# Reshaping a minibinder against a tick histamine binding protein

The target is a putative secreted histamine binding protein from Ixodes ticks, and the sequence used here may cover just one domain. Its binding site combines hydrophobic side chains from several helices with a short strand and neighboring loops. All the structures and binding outcomes described here come from computation, and none has been measured.

Target sequence: MKAFFSLVIAALYPSVKCTLSSSSCECPAPETFLLQDHNYSRFRDPWPFLRSPERLYLKYAPILQYLENIKCIFSEFIKNDTRYEYVERTLSWISLGEQPSRKTITVELKGTIKSKSEVTATATGFGSHDFNTVYSDPKCLILRISQTEKNVPKRSCLLWVKEKSLKNPLRHCRFLFDVFCNWKREDLKPEKDCDKGVEKKDERPTIADNQNSGNNRPPR

Starting minibinder, 67 residues: MDFDFDDDTLKLFEKFINGDDDDDDELYDFFKNMFENFMDSDDSNSEYKQFFYKFIPYLQYKASKDD

Folding the sequences together gives this model.
């Protein structure tokens, strides 16, 4: 009975929409079918969310190897520029090596000429990365990771939530993520102040740079 | 501002919005199955498409009011 049901399902759902090339079939993203109507463009505007003075937490992400050793990913507001689609925020995370440490970088978020819903994130040492907004409201932001990113599955998305919304059910955000993003999400389970008590690692020597005292302590 | 939903439909949406994030209840599966049927049908199939044309903006409107 179970084997019969599985065979019936497989026979009814052939993947025929991707007929151009057998080696690299690219099906349209679900939001393309539903969200092409210009009347729905306002929930694809990420800028009110990105300009929020609240701390933002990453809640859903694709399953990726480089996320295995980090947790508590969050972003804090620095400044905006009301003349442009432009926001500066931090991006911080806890690295889980032998001693947990907090890392922080500055990220520049810019719009593109092509669309208000596209966001380019740039950070020194990390380059530039493009995202397309799938959905945005005052409680959550769903970003599609650009298809040009290496080692990222197609239709991979990120779900960001505001600190005040961390304890809310956010069922509509979860639903929209599940229907527009093909991958099972990894729930990073962010908690308010999950970085509290974790030492900030600057990697610079702890010694004051200018020491004029001639007194040294031997080991002998 | 007029989403043109009757009272029973609005009650259903309220129940959906207020449900527990950890629950895979029947209502969540109902809406998910409706969207999956839309994705399995041709893009010209209208009844699920028209529903989601109204449902997604309603979700955004409710999220904006809960501030």
């Amino acid at each position: 009975m179970k084997a019969f049901f599985s065979l019936v399902i497989a026979a009814l759902y052939p993947s025929v929409k991707c007929t151009l090339s057998s080696s690299s079939c690219e099906c349209p993203a679900p939001e393309t079918f539903l969200l092409q109507d210009h009347n729905y463009s306002r929930f694809r505007d990420p800028w009110p969310f990105l300009r929020s003075p609240e701390r933002l937490y990453l809640k859903y992400a694709p399953i990726l190897q480089y996320l295995e050793n980090i947790k508590c990913i969050f972003s804090e507001f620095i400044k905006n520029d009301t003349r442009y689609e432009y926001v500066e925020r931090t991006l911080s995370w806890i690295s889980l090596g032998e001693q947990p440490s907090r890392k922080t970088i500055t990220v520049e978020l810019k719009g593109t000429i092509k669309s208000k819903s596209e966001v380019t994130a740039t950070a020194t040492g990390f380059g530039s990365h493009d995202f397309n907004t799938v959905y945005s409201d005052p409680k959550c932001l769903i970003l599609r990771i650009s298809q040009t990113e290496k080692n990222v599955p197609k239709r991979s998305c990120l779900l960001w939530v505001k600190e005040k919304s961390l304890k809310n059910p956010l069922r509509h955000c979860r639903f929209l993520f599940d229907v527009f993003c093909n991958w099972k999400r990894e729930d990073l389970k962010p908690e308010k102040d999950c970085d509290k008590g974790v030492e900030k690692k600057d990697e610079r020597p702890t010694i004051a740079d200018n020491q004029n005292s001639g007194n040294n302590r031997p080991p002998r | 501002m007029d989403f043109d939903f009757d009272d029973d439909t609005l009650k259903l949406f309220e129940k959906f919005i207020n449900g527990d994030d950890d629950d895979d209840d029947e209502l969540y599966d109902f809406f998910k199955n409706m969207f999956e049927n839309f994705m399995d049908s041709d893009d010209s199939n209208s009844e699920y498409k028209q529903f989601f044309y109204k449902f997604i903006p309603y979700l955004q409107y409710k999220a904006s009011k809960d501030d």

On the target, Pro30, Phe33, Leu34, Phe43, Tyr135, Phe175, Leu176, Val179 and Phe180 supply the hydrophobic surface. Its charged groups include Arg171, Arg174 and Asp178 on one helix, and Asp137 and Lys139 around the end of the strand.

The binder meets this site with three helices and an acidic loop between the first two. Each trial makes one or more substitutions in the parent, meaning the best design so far, and is compared with it.

## The target's strand and the surface around its Phe33

Trial 1 changes binder Asp23 to Glu, Asp43 to Gly and Gln60 to His. Next to the parent, this variant is predicted to bind the target better. In the binder's third helix, Gln60 lies against target Phe43 and Tyr135 and hydrogen bonds to the backbone of target Arg42 and Ser136. His60 gives up the Arg42 bond, keeps the rest and adds packing against target Asp137.

In the binder's loops, Glu23 grazes target Arg174 as well as Arg171, and Gly43 comes just within reach of target Phe33. A flat imidazole ring that can both pack and hydrogen bond may suit the strand, but the credit cannot be divided among simultaneous substitutions. All three carry forward.

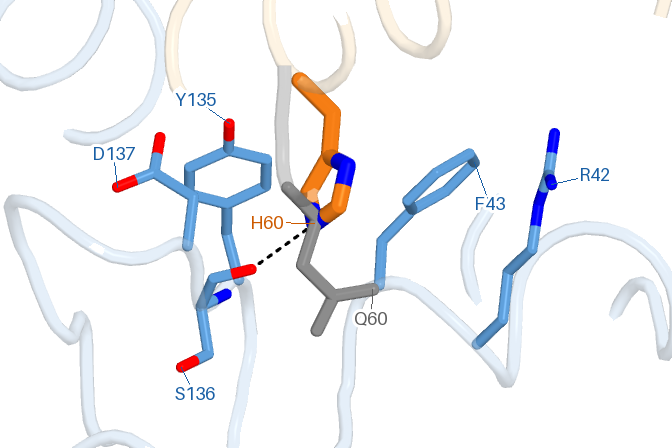
Gln60 to His, with the old side chain in gray, the new one in orange, and target Arg42, Phe43, Tyr135, Ser136 and Asp137 in blue. The close-ups each come from a single predicted structure, whose polar contacts are dashed; the text follows the consensus of the predictions, so the two can differ.

Trial 2 changes Tyr48 to Ala in the third helix. With alanine in place, predicted binding is about the same as for the parent. The tyrosine has no stable contact with the target, and the alanine only brushes target Leu7, so removing the ring appears to cost the interface little. The parent keeps Tyr48.

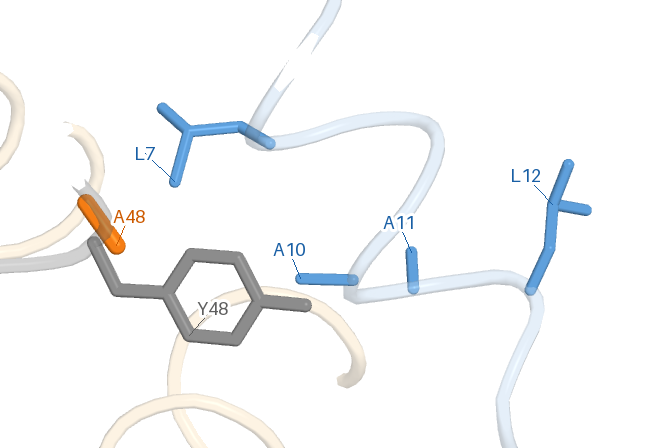
Tyr48 to Ala, shown with target Leu7, Ala10, Ala11 and Leu12.

Trial 3 tests Phe38 to Leu in the second helix. The computed verdict is a gain. Both side chains rest against target Phe33, while the new contacts appear in the acidic loop: binder Asp21 hydrogen bonds to the backbone of target Leu170 and Arg171, and the backbone of binder Glu23 bonds to target Arg174. The smaller hydrophobic residue may let the binder settle in a way that benefits the loop. Leu38 joins the parent.

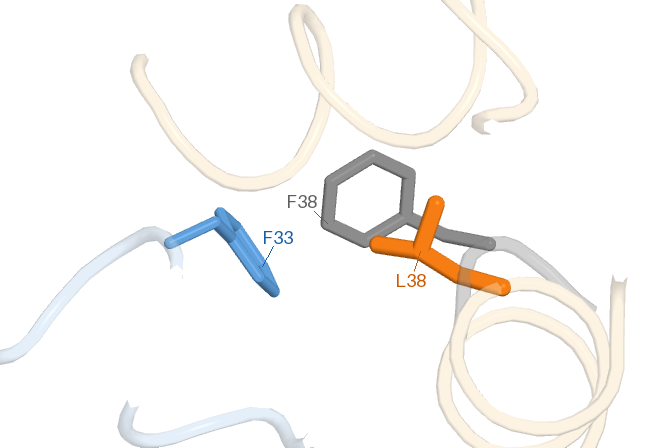
Phe38 to Leu beside target Phe33.

Trial 4 changes binder His60 to Arg. Relative to the parent, the variant is expected to bind far worse. No reliable bound arrangement emerges, so there are no new contacts to compare with those of histidine at target Phe43, Tyr135, Ser136 and Asp137. Arginine's length and charge may be hard to accommodate there. His60 stays.

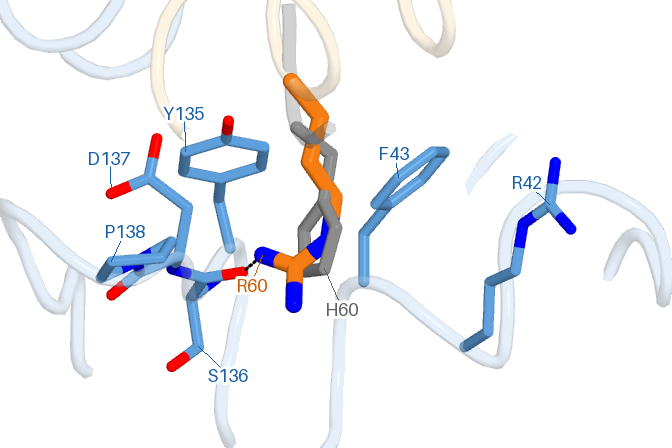
His60 to Arg, shown with target Arg42, Phe43 and Tyr135 through Pro138.

## The acidic loop and other binder surfaces

Trial 5 combines Phe16 to Asp, Gly19 to Tyr and His60 to Val. This variant is one to drop, with far worse predicted binding. In the parent, Phe16 of the first helix lies against target Arg171 and Phe175, Gly19 of the loop lightly touches that arginine, and His60 bonds to the target's strand.

The variant cannot be placed on the target with confidence. Replacing an aromatic ring with a charge, restricting a flexible glycine and removing a hydrogen bonding side chain could each do harm, and this trial cannot separate them.

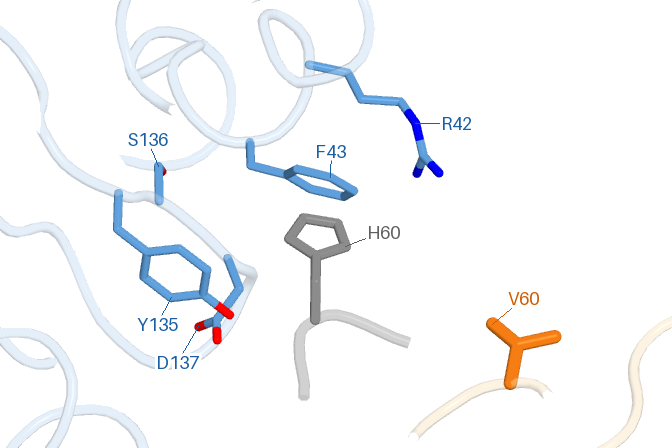
His60 to Val, with the variant overlaid on the parent's pose near target Arg42, Phe43, Tyr135, Ser136 and Asp137.

Trial 6 changes Asp22 to Trp in the loop. The modelled interface is worse than the parent's. Asp22 sits near target Asp187, so removing its charge might seem helpful, but tryptophan finds no lasting partner and the binder shifts. Binder Leu12, Phe30 and Phe31 pick up target Phe4, while binder Asp21 loses target Leu170 and binder Phe16 stops packing against target Arg171. These losses apparently outweigh any relief from repulsion, and Asp22 stays.

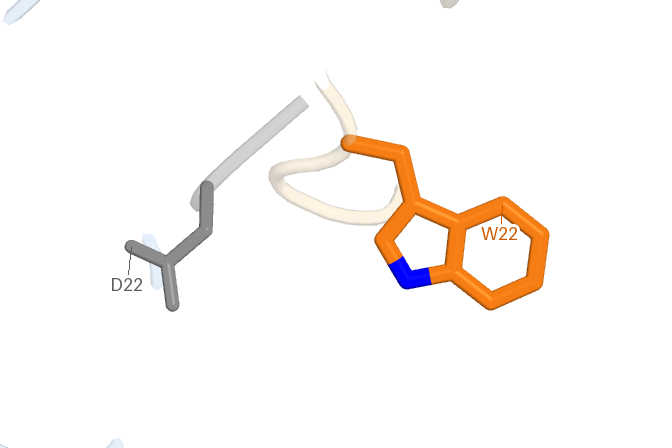
Asp22 to Trp, with the parent overlaid on the new pose and no target residue close enough to draw.

Trial 7 changes binder Asn37 to Asp in the second helix. Next to the parent, this variant binds better in the prediction. Neither residue makes a steady contact with the target, so the contacts do not explain the gain. A longer-range effect of the added negative charge is one possibility. The substitution carries forward.

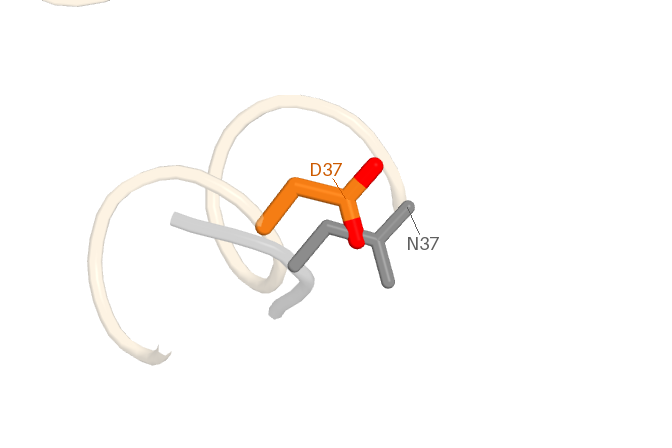
Binder Asn37 to Asp, with no target residue near enough to show.

Trial 8 changes Asp24 to Pro in the loop. With proline in place, computed binding is about level with the parent's. The salt bridge to target Arg174 gives way to packing against that residue, and the backbone of binder Asp22 gains a hydrogen bond to it. Elsewhere, binder Ile56 and Leu59 lose contact with target Tyr135 and Leu176, respectively. Gains and losses seem to cancel, and the parent is unchanged.

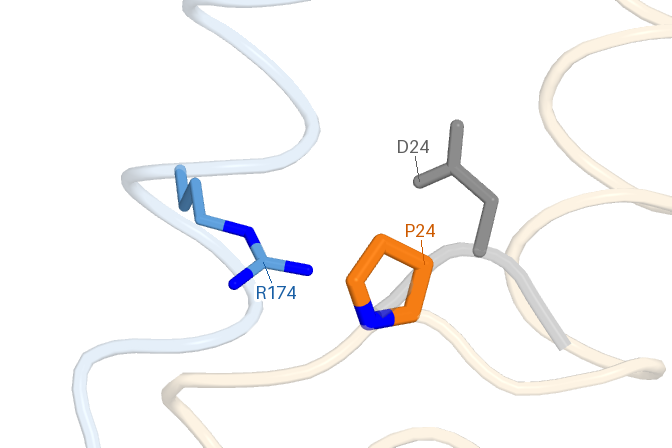
Asp24 to Pro beside target Arg174.

Trial 9 tests binder Asp24 to Gln. The predicted verdict is a loss. The neutral amide gives up the salt bridge with target Arg174 and instead touches and hydrogen bonds to target Arg171. Binder Tyr28 gains a bond to the backbone of target Arg174, but binder Phe16 loses its packing against Arg171. Aspartate and proline both engage Arg174, which suggests that the partner matters here more than the charge alone. Asp24 stays.

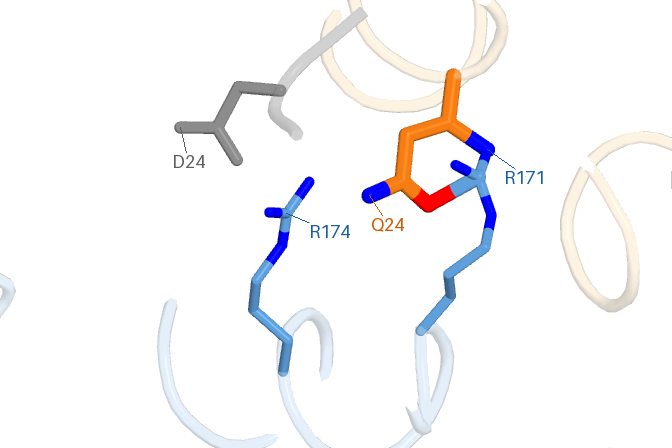
Asp24 to Gln near target Arg171 and Arg174, with the parent overlaid on the new pose.

## The hydrophobic face and its charged borders

Trial 10 changes binder His60 to Ile. Relative to the parent, it is predicted to bind far worse. Isoleucine still meets target Phe43 and Tyr135, but its side chain cannot hydrogen bond to target Ser136, and contact with target Asp137 disappears. The binder moves, gaining contacts through its Ile56 and Ala63 while losing some through its Phe16, Phe35 and Met39. Hydrophobic packing alone seems insufficient at this position, and His60 remains.

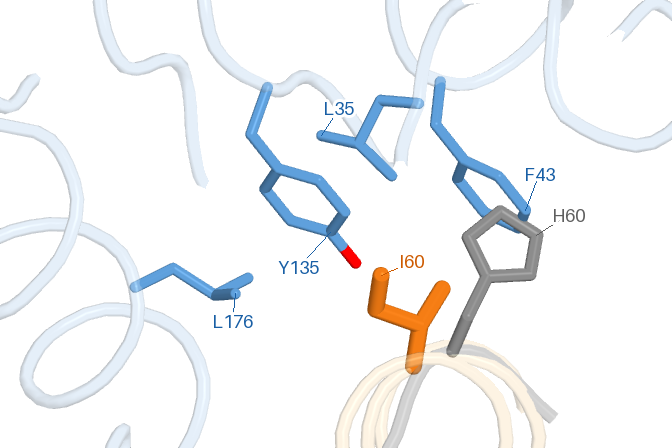
His60 to Ile near target Leu35, Phe43, Tyr135 and Leu176, with the parent overlaid on the new pose.

Trial 11 changes Asp20 to Phe in the loop. The variant is discarded, as its computed binding is far worse. Both residues bond to target Arg171 through their backbone, yet the pose changes. Binder Phe16 and Tyr28 lose their packing against that arginine, and binder Asp21 loses its bond to target Arg174. New contacts, including binder Lys32 with target Asp178, do not compensate. A small acidic side chain may help position this loop beside the target's arginines.

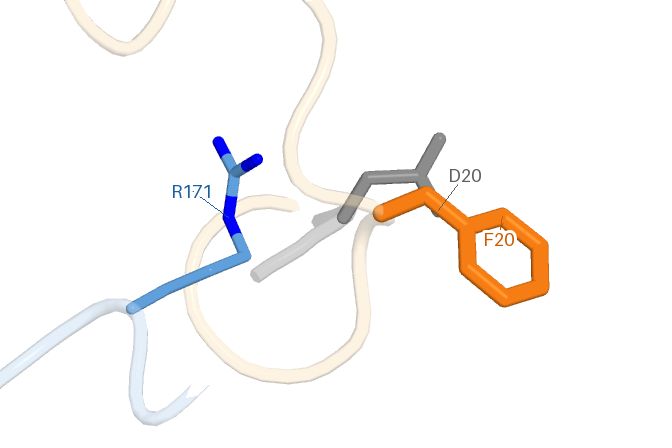
Asp20 to Phe beside target Arg171, with the parent overlaid on the new pose.

Trial 12 changes Tyr28 to Arg in the second helix. The predicted interface is far worse than the parent's. Tyrosine lies against target Arg171, Arg174 and Phe175 and hydrogen bonds to target Arg174, Asp178 and the Phe175 backbone. The variant has no dependable pose. Arginine probably fails because it removes the ring and brings positive charge toward the target's arginines. Tyr28 is retained.

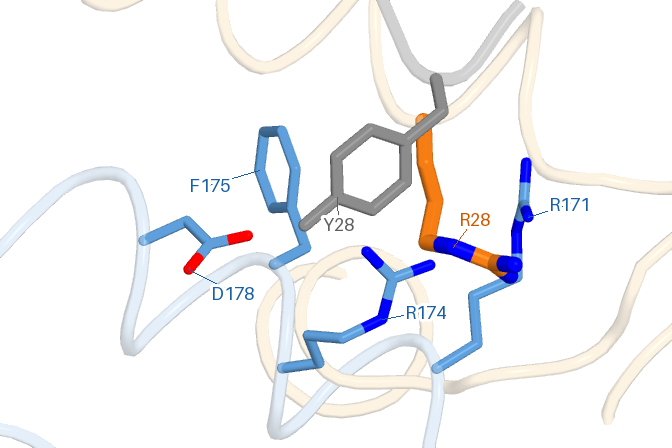
Tyr28 to Arg, with the variant overlaid on the parent's pose near target Arg171, Arg174, Phe175 and Asp178.

Trial 13 changes Tyr53 to Ile in the third helix. Next to the parent, the variant is modelled as binding worse. Tyrosine contacts target Leu34 and target Asp37 and hydrogen bonds to the latter, whereas isoleucine only skims Leu34. The shorter side chain appears to lack both the reach and the polar tip for this mixed surface. Tyr53 stays.

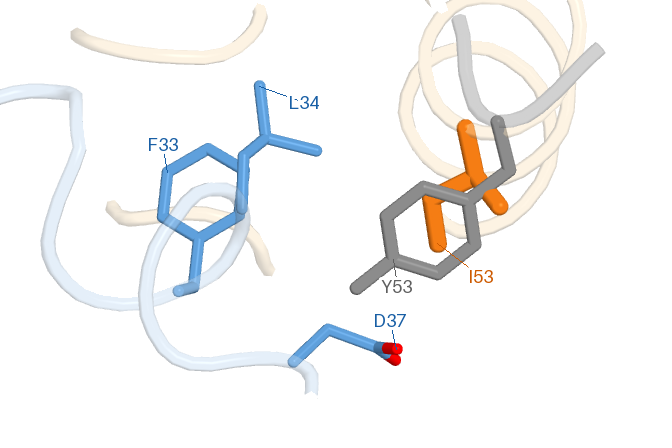
Tyr53 to Ile, shown with target Phe33, Leu34 and Asp37.

Trial 14 changes Phe31 to Gln in the second helix. With glutamine in place, predicted binding is far weaker than for the parent. The phenylalanine rests against target Phe175, which glutamine hardly reaches. As the binder shifts, its Phe16 and Met39 lose their packing against target Arg171 and Phe33, respectively. A polar amide seems a poor substitute for contact between aromatic rings, and Phe31 stays.

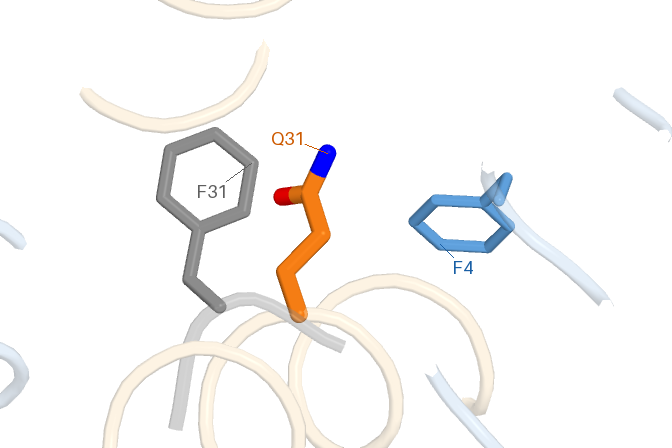
Phe31 to Gln near target Phe4, with the parent overlaid on the new pose.

Trial 15 makes His60 to Arg in the current parent, which now has Asp at position 37. The computed verdict is a large loss. This time arginine has a modelled pose, with the same partners as histidine: target Phe43, Tyr135, Asp137 and the Ser136 backbone. The contacts therefore do not explain the result, though it agrees with trial 4. His60 is kept.

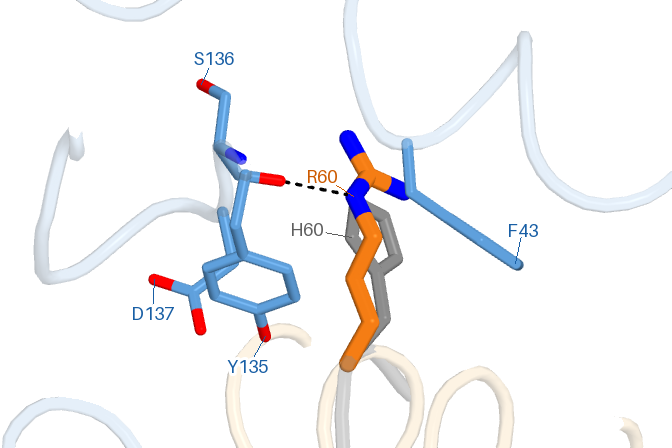
His60 to Arg among target Phe43, Tyr135, Ser136 and Asp137.

Trial 16 changes Phe35 to Arg in the second helix. Relative to the parent, expected binding is far worse. Phenylalanine nestles among target Pro30, Leu34, Val179 and Phe180, of which arginine keeps only Val179. The binder repositions and gains contacts elsewhere, but its Leu38 and Met39 both leave target Phe33. This nonpolar patch probably cannot offset the cost of taking a charge out of water. Phe35 remains.

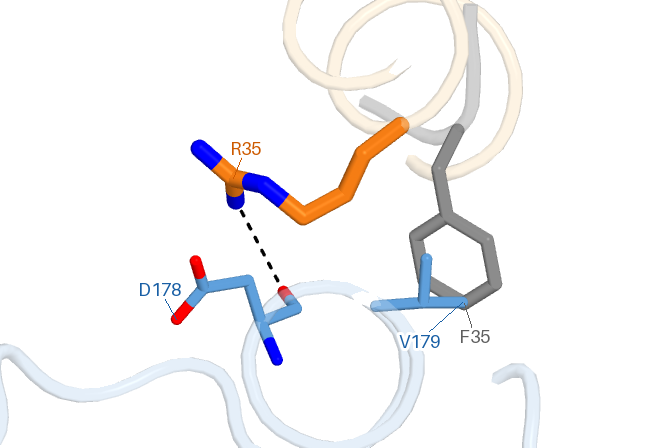
Phe35 to Arg near target Asp178 and Val179, with the parent overlaid on the new pose.

Trial 17 changes Asp66 to Ser at the end of the third helix. The variant brings no predicted gain and no loss. Packing and a salt bridge with target Lys139 become a hydrogen bond to the same lysine, suggesting that a neutral polar partner suffices. The parent keeps Asp66.

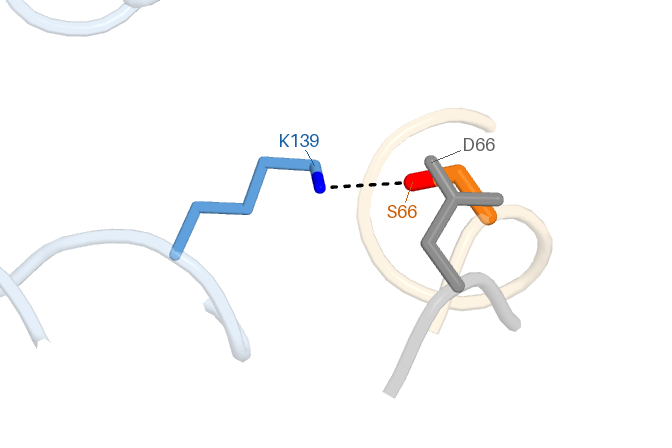
Asp66 to Ser beside target Lys139.

## The interface as a whole

The best design is the one formed in trial 7, and it is predicted to bind far better than the start. It carries Asp23 to Glu, Asn37 to Asp, Phe38 to Leu, Asp43 to Gly and Gln60 to His.

Final sequence: MDFDFDDDTLKLFEKFINGDDDEDDELYDFFKNMFEDLMDSDGSNSEYKQFFYKFIPYLHYKASKDD

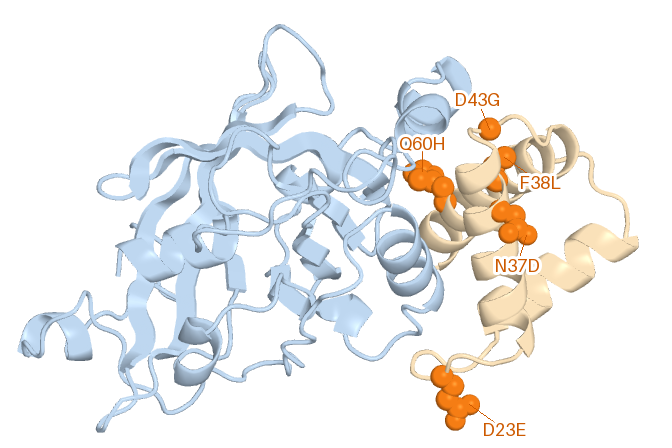
The final complex, with the target in pale blue, the binder in pale orange and the side chains that differ from the start as orange spheres.

The predictions favor an aromatic face on the binder's second helix: Tyr28 for packing and hydrogen bonding around target Arg174 and Asp178, Phe31 against target Phe175, and Phe35 in the nonpolar patch around target Val179. At position 38, leucine is preferred to phenylalanine. On the third helix, they favor rings with polar groups, namely Tyr53 reaching target Asp37 and His60 bonding to the backbone of target Ser136. Binder Phe52, Phe55, Ile56 and Leu59 add hydrophobic contacts, though no trial varies them.

Beside target Arg171 and Arg174, the predictions favor an acidic loop, with binder Phe16 still packed against Arg171. Binder positions 24, 48 and 66 tolerate proline, alanine and serine, respectively. The substitutions they argue against are bulky aromatics at 20 or 22, glutamine at 24 or 31, arginine at 28, 35 or 60, and isoleucine at 53 or 60.